Binder substitutions against a Kineococcus thioesterase superfamily protein

The target was a thioesterase superfamily protein from Kineococcus. Its site comprised the N-terminal strand, two helical stretches and nearby loops, including the C-terminal tail.

Target sequence: MARQRLLLSLRWGDMDAYRHVNNVELLRVLEEARVRAFGIASPDGSAPMLATGMVVAKHTVEYLAPLDYRLAPVAVDLWIGRTGGASFEVGYEVLEPDESAVGELRTYVRATTVCVAYDFATGRPRRLGAEERARLAALAP

Starting design, a 94-residue minibinder: DRPDLIYQADDVRVELRERGRRATVAVMFRSRRLLEAFARRYGLRPSGPARRVEIAGRTWYRIDVPVESGGNLAIAVMRYIELIAQAQAFLAAQ

Structure prediction before any mutation:
């Protein structure tokens, strides 16, 4: 199955070291993964992004095992799931790093994000263009 | 020496490594001949010939494509995504 993987460090804030990673921190981790795996938008819009002008419409998160704050990075696997006319789904797993196998070890979180292409000038959803669709298809399983 | 990003599919693996002002995209196929044909088809200039590597008990053939990113991660990621798309398109046509 086609997936991207990256390693991300958890950000320690005001929270105690033995607290679970909360929903806010988790969503930040998922966003960082999207930004890194799909490109970083620059202020001048020159980044190679799958699509610019996206808004998040929905997150779905399953907590499968406890994930506490720690110094060691976690692995994030992500892929493009279903693509509609104006939307696409990003799937994720947050798991223990393992260089021998993907997705077989302890998985902490399974999640999805629905992104909607948006025309900010009109304030309305817009259709995904052919080039955007080709890039999304290349990153799908 | 870990990749910054790994793309993995059944018949293609692509890794990004950014180090200082330079980046490298490793492109890997299951077939040396197809990888060499891919490199020719897209005019790639690998830093060396295709070589055999083992990853998680599976044999891959790998080329390394240098990217002049100048330390700009977005440039490096753009090339990485482009090579993924080109590799998938090439393999689908075979």
């Amino acid at each position: 199955m086609a997936r991207q993987r990256l390693l991300l460090s958890l950000r320690w804030g005001d929270m105690d070291a033995y607290r679970h990673v909360n929903n806010v921190e988790l969503l930040r981790v998922l966003e960082e993964a999207r930004v890194r795996a799909f490109g970083i938008a620059s202020p001048d819009g020159s980044a190679p992004m799958l699509a610019t002008g996206m808004v998040v419409a929905k997150h779905t998160v399953e907590y499968l095992a406890p994930l506490d704050y720690r110094l060691a990075p976690v692995a994030v696997d992500l892929w493009i799931g279903r693509t509609g006319g104006a939307s696409f789904e990003v799937g994720y797993e947050v798991l223990e790093p393992d260089e021998s196998a993907v997705g077989e070890l302890r998985t902490y979180v399974r999640a999805t994000t629905v992104c909607v292409a948006y025309d900010f000038a009109t304030g309305r959803p817009r259709r995904l263009g052919a080039e955007e669709r080709a890039r999304l298809a290349a990153l799908a399983p | 020496d870990r990749p910054d990003l790994i793309y993995q599919a059944d018949d293609v693996r692509v890794e990004l490594r950014e180090r200082g002002r330079r980046a490298t995209v490793a492109v890997m196929f299951r077939s040396r001949r197809l990888l060499e044909a891919f490199a020719r088809r897209y005019g790639l200039r690998p830093s060396g010939p295709a070589r055999r590597v083992e990853i998680a008990g599976r044999t891959w053939y790998r080329i390394d494509v240098p990217v002049e990113s100048g330390g700009n991660l977005a440039i490096a990621v753009m090339r990485y995504i482009e090579l993924i798309a080109q590799a998938q398109a090439f393999l689908a046509a075979q």

All structures and binding outcomes were in silico predictions from a model of the interface, not measurements.

At the start, the binder's first strand paired with the target's N-terminal strand, through backbone hydrogen bonds from binder Ile6 and Gln8 to target Arg5 and Arg3. The binder's second helix lay against target Gln4, Gly39, Pro48 and Leu139. Each trial was built on the running best, initially this design.

In trial 1, when Gln88→Arg was introduced into the second helix, predicted binding improved. Gln88 had only grazed target Ala138. Arg88 rested against that residue and hydrogen-bonded to the backbone of target Ala138 and Ala140, while binder Ile81 gained contact with target Leu139. A long, positive hydrogen-bond donor probably suited the exposed carbonyls where the target's last helix ended. Arg88 was carried forward.

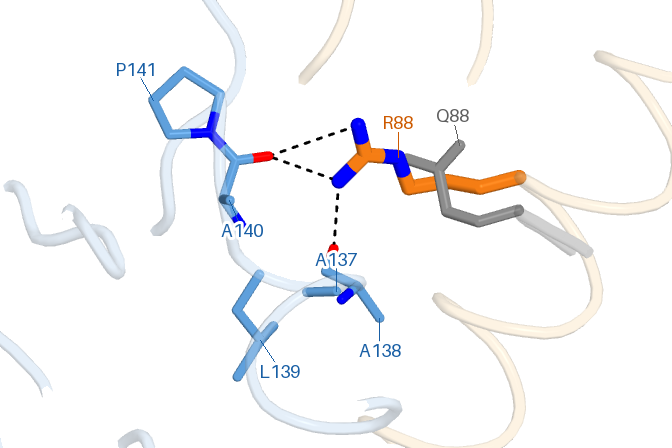
Gln88→Arg near target Ala138 and Ala140, with the old side chain gray, the new one orange and target residues blue. Throughout, dashed lines are the polar contacts of just the one model drawn; some don't hold up in repeat predictions, and the text doesn't count them.

In trial 2, the variant with Arg2→His and Leu5→Glu was set against the running best, and its predicted binding was far inferior. Binder loop residue Arg2 had touched target Leu7 and formed a salt bridge with Glu99. On the first strand, Leu5 had nestled against target Leu6, Arg36 and Ala37. The variant could not be placed reliably. Burying a carboxylate or losing the salt bridge might have been responsible, but the substitutions were not separated.

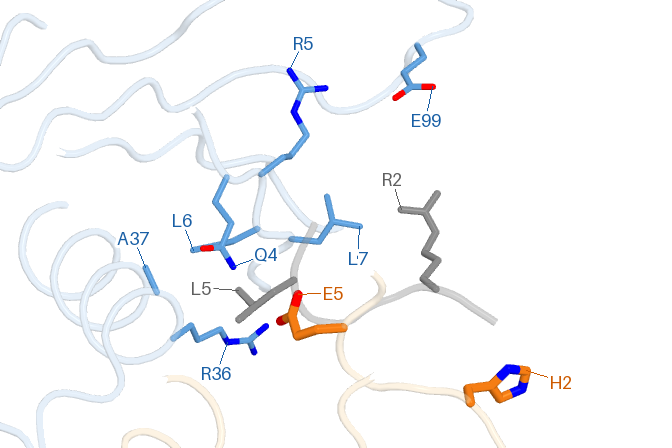
Arg2→His and Leu5→Glu, with target Leu6, Leu7, Arg36, Ala37 and Glu99.

In trial 3, the Ala9→Val form was predicted to grip the target far less tightly. Ala9, on the first strand, had sat against target Ala2, and with valine no dependable bound arrangement emerged. The spot may have had room for a methyl group but not a branched side chain.

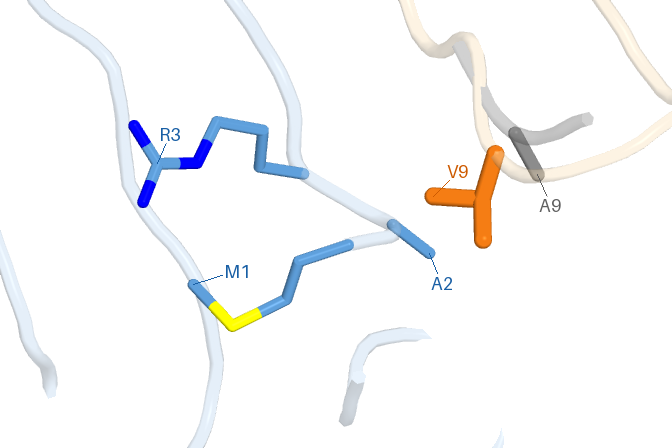
Ala9→Val laid onto the earlier design's pose, beside target Met1, Ala2 and Arg3.

In trial 4, when Arg88→Phe was introduced, predicted binding was greatly weakened. Arginine had hydrogen-bonded to the backbone of target Ala138 and Ala140, whereas the variant's position on the target was uncertain. A phenyl ring cannot donate such bonds, which suggested that bulk alone was not enough here.

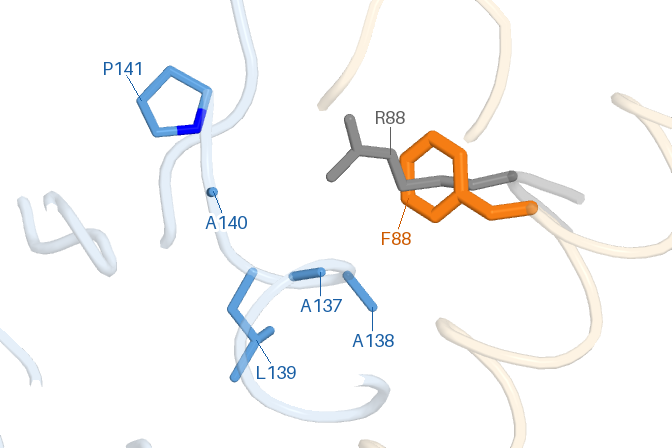
Arg88→Phe beside target Ala137 through Pro141.

In trial 5, the Tyr7→Phe variant was compared with the running best, and its computed binding was far superior. On the first strand, Tyr7 had contacted target Ala2 and Gln4. Phe7 kept these and also reached target Leu139, as tyrosine had in the starting design. Removing the hydroxyl plausibly let the ring settle between the target's two ends without burying a polar group. Phe7 joined Arg88 in the running best.

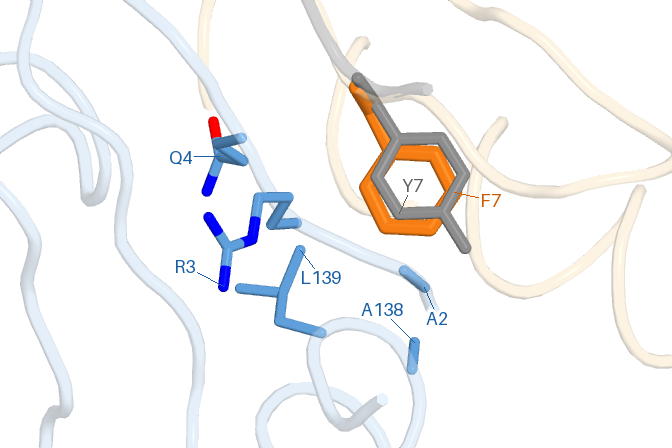
Tyr7→Phe among target Ala2, Gln4 and Leu139.

In trial 6, the Phe7→Lys form was modelled as holding the target much less tightly. The ring had lain against target Ala2, Gln4 and Leu139, and lysine yielded no trustworthy complex. Together with the tyrosine result, this pointed to a preference for a wholly nonpolar side chain.

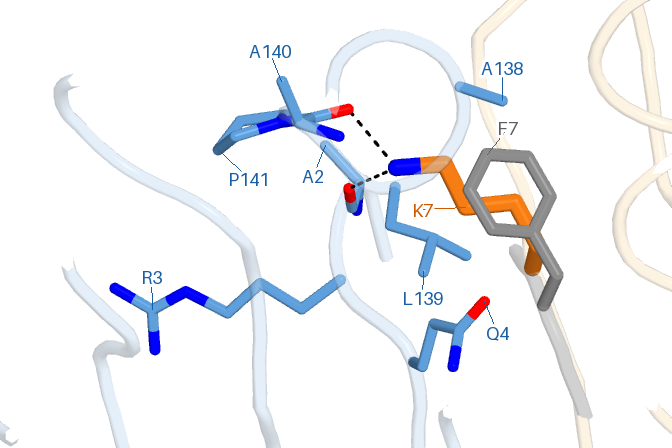
Phe7→Lys with target Ala2, Gln4 and Leu139.

In trial 7, when Ala74→Met was introduced into the second helix, expected binding was weakened. Ala74 had only brushed target Ser42, and methionine found no lasting partner. The extra length brought no packing, though the contacts did not explain the decline.

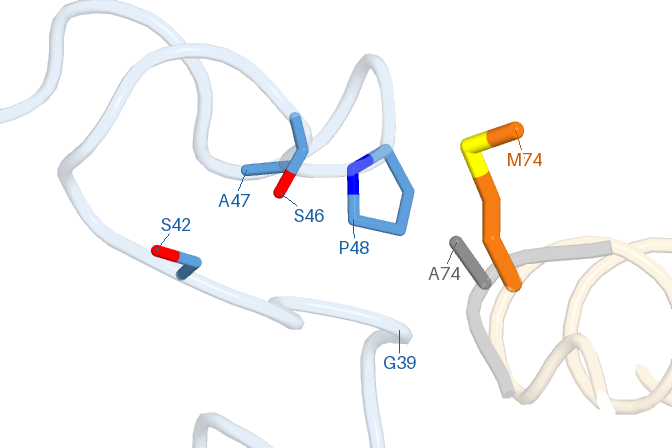
Ala74→Met near target Gly39, Ser42 and Pro48.

In trial 8, the variant with Gln8→Phe and Val77→Leu was set against the running best, and its predicted binding was superior. Phe8 preserved the backbone hydrogen bond to target Arg3 and added packing against Arg3 and Arg5, whose long side chains can lie along an aromatic face. On the second helix, Val77 had skimmed target Arg36 through Gly39, whereas Leu77 leaned on target Pro48. Either substitution, or both, could have supplied the gain. Both were carried forward.

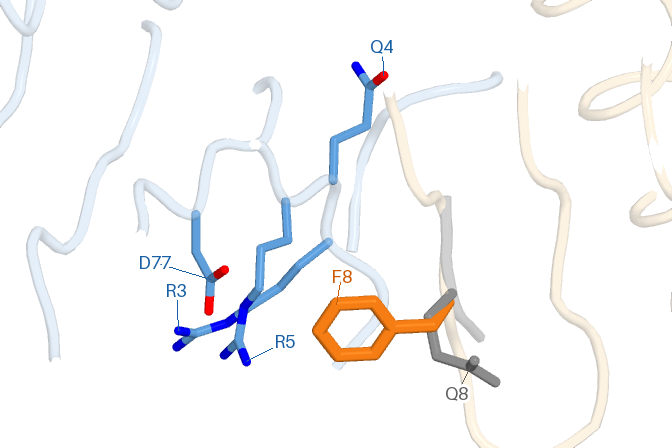
Gln8→Phe beside target Arg3, Gln4, Arg5 and Asp77.

In trial 9, the Met78→Asp form was predicted to grip the target about as tightly. This second-helix position exchanged packing against target Pro48 for a salt bridge with target Arg135. Binder Leu77 picked up target Ala37 and Phe38, while binder Ile81 lost target Leu139. The gains and losses may have cancelled, and Met78 stayed.

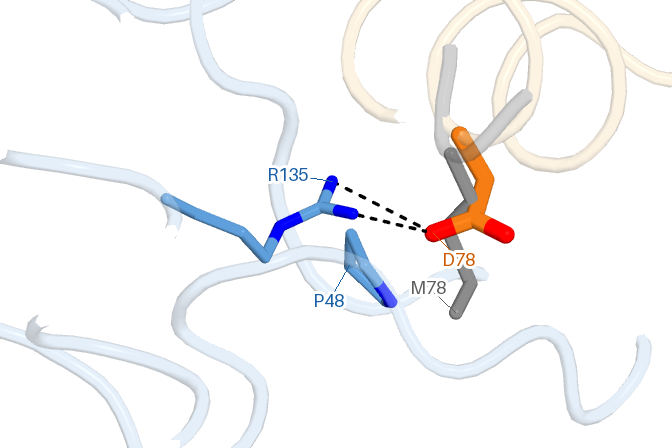
Met78→Asp with target Pro48 and Arg135.

In trial 10, when Ile6→Leu and Arg88→Pro were introduced together, computed binding was severely weakened. Ile6 had paired with the backbone of target Arg5, and Arg88 had bonded to that of target Ala138, Ala140 and Pro141. No convincing placement was found for the variant. Proline disrupts helices and cannot replace arginine's hydrogen bonds, making it the likelier cause, but neither substitution was tried alone.

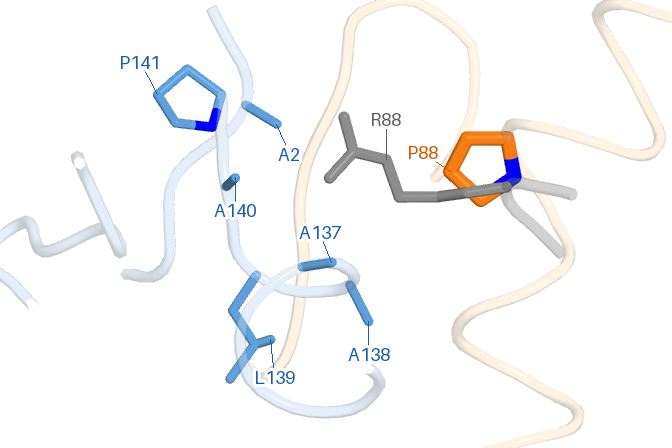
Arg88→Pro laid onto the earlier design's pose, near target Ala138, Ala140 and Pro141.

In trial 11, the Ile6→Asn variant was weighed against the running best, and its modelled binding was essentially indistinguishable. Asn6 retained the strand pairing with target Arg5 and added a hydrogen bond to that residue's backbone. Binder Pro3 gained a backbone hydrogen bond to target Arg36, but binder Arg2 also came against Arg36, bringing like charges close. The new bonds may only have offset that repulsion and the loss of a good strand former. Ile6 was kept.

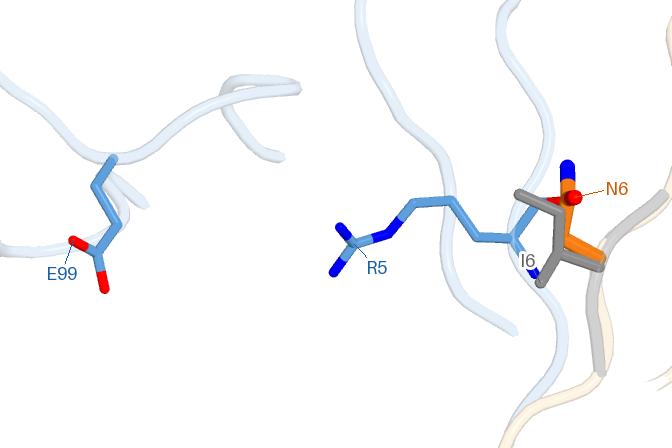
Ile6→Asn with target Arg5 and Glu99.

In trial 12, the Ile6→Ser form was expected to grip the target less tightly. The backbone bond to target Arg5 again survived, but without the addition seen with asparagine. Farther away, binder Met78 gained target Arg135 and binder Ile81 lost target Leu139. Serine perhaps offered too little to compensate for isoleucine, although the local contacts gave no clear cause.

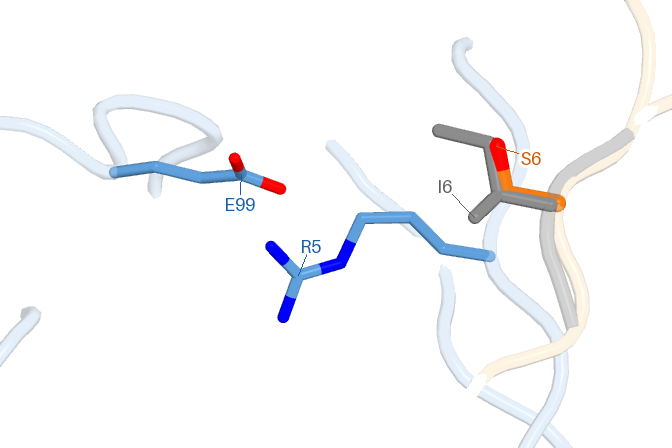
Ile6→Ser beside target Arg5 and Glu99.

In trial 13, when Arg13→Tyr and Ala56→Thr were introduced, predicted binding was weakened. Position 13, on the binder's second strand, had no persistent target contact with either side chain. Binder loop position 56 only grazed target Glu99, before and after. The contacts left this result unexplained.

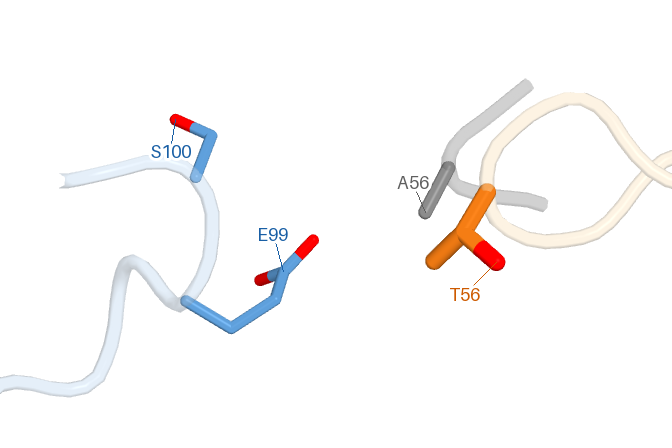
Ala56→Thr near target Glu99 and Ser100.

In trial 14, the variant with Phe8→Gln and Ala74→Met was set against the running best, and its computed binding was inferior. Gln8 kept its backbone bond but gave up the packing against target Arg3 and Arg5. Ala74 had by now rested on target Pro48, while Met74 met target Gly39, Ile40 and Ser46 instead. Binder Arg2 also gained a salt bridge with target Glu99. Because Met74 alone had fared worse in trial 7, the decline could not be assigned to the missing ring.

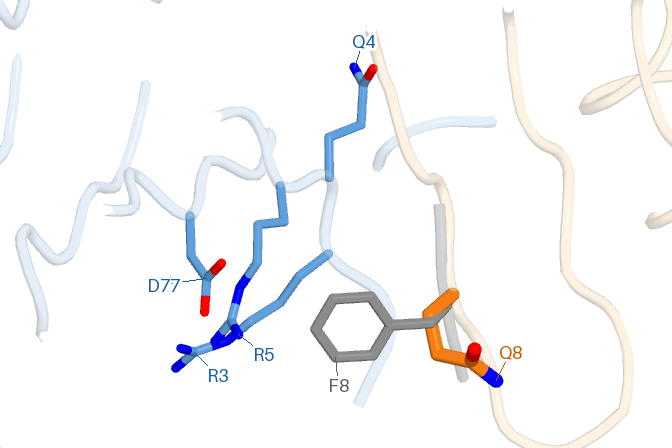
Phe8→Gln with target Arg3, Gln4, Arg5 and Asp77.

In trial 15, the Met78→Trp form was predicted to hold the target less tightly. Methionine had rested on target Pro48, whereas tryptophan reached target Ser42, Pro43 and Arg135. Binder Leu73 and Leu77 gained target Ile40, and binder Ile75 gained target Pro43. However, binder Leu5 lost target Arg36, and binder Ala74 lost target Pro48. The bulky ring seemed to rearrange the interface, creating new contacts at the expense of better-fitting ones.

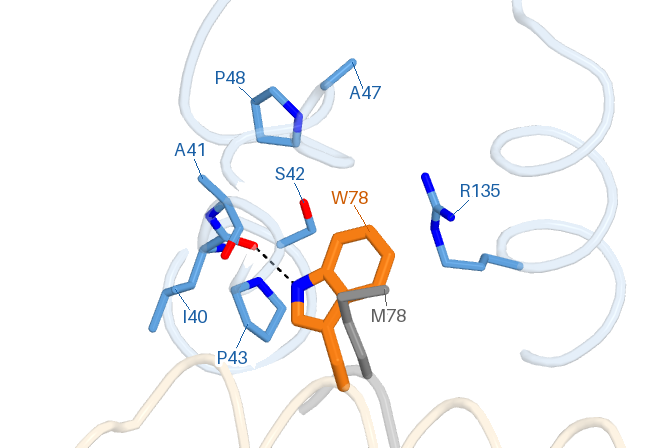
Met78→Trp among target Ser42, Pro43, Pro48 and Arg135.

In trial 16, when Ile84→Thr and Arg88→Ala were introduced into the second helix, modelled binding was sharply weakened. Ile84 had covered target Ala138 and Leu139, and Arg88 had bonded to the target's C-terminal backbone. Neither smaller replacement kept a stable contact. Binder Leu5, Ala74 and Ile81 also lost target Arg36, Pro48 and Arg135, respectively. This end of the helix appeared to steady the wider interface, though each substitution's share was unknown.

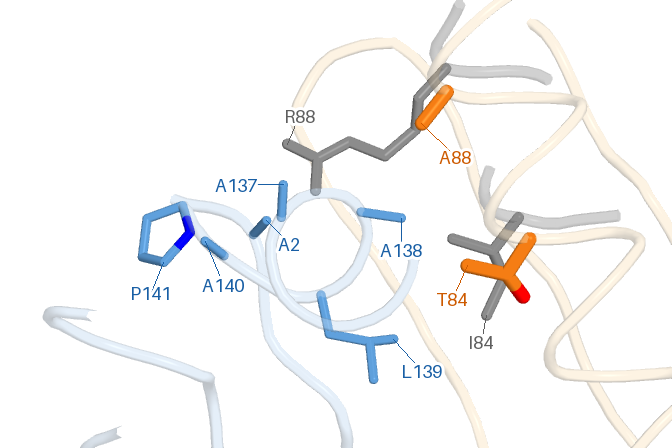
Ile84→Thr and Arg88→Ala beside target Ala137 through Pro141.

The overall best was the trial 8 design, carrying Tyr7→Phe, Gln8→Phe, Val77→Leu and Gln88→Arg. Its predicted binding ranked far above that of the start, and its interface was modelled with confidence.

Final sequence: DRPDLIFFADDVRVELRERGRRATVAVMFRSRRLLEAFARRYGLRPSGPARRVEIAGRTWYRIDVPVESGGNLAIALMRYIELIAQARAFLAAQ

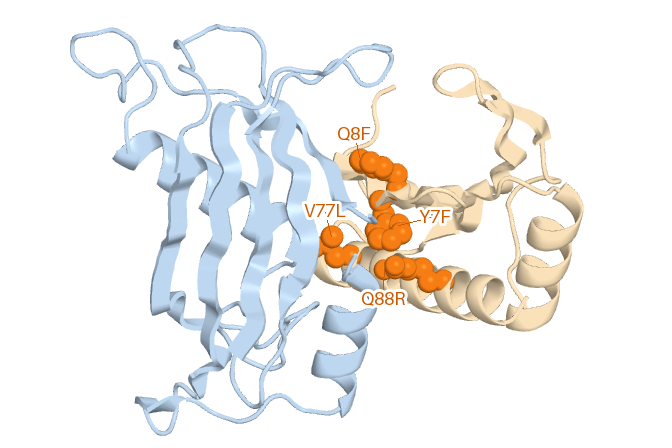
The whole final complex, with the target pale blue, the binder pale orange and side chains that differ from the start as orange spheres.

The predictions favored a binder that held both ends of the target chain. On the binder's strand, this meant backbone pairing at positions 6 and 8, nonpolar Leu5, a small Ala9, and Phe7 reaching target Ala2, Gln4 and Leu139. On its helix, Tyr80 hydrogen-bonded to target Gln4, hydrophobic Ile81 and Ile84 covered target Leu139, and Arg88 donated hydrogen bonds to the C-terminal backbone. Aromatic Phe8 and aliphatic Leu77 were favored as a pair, while Asn6 and Asp78 were tolerated without gain. The predictions argued against a hydroxyl or a lysine at binder position 7, valine at 9, serine at 6, extra bulk at 74 or 78, and every variant that gave up Arg88 or replaced Arg2 and Leu5 together.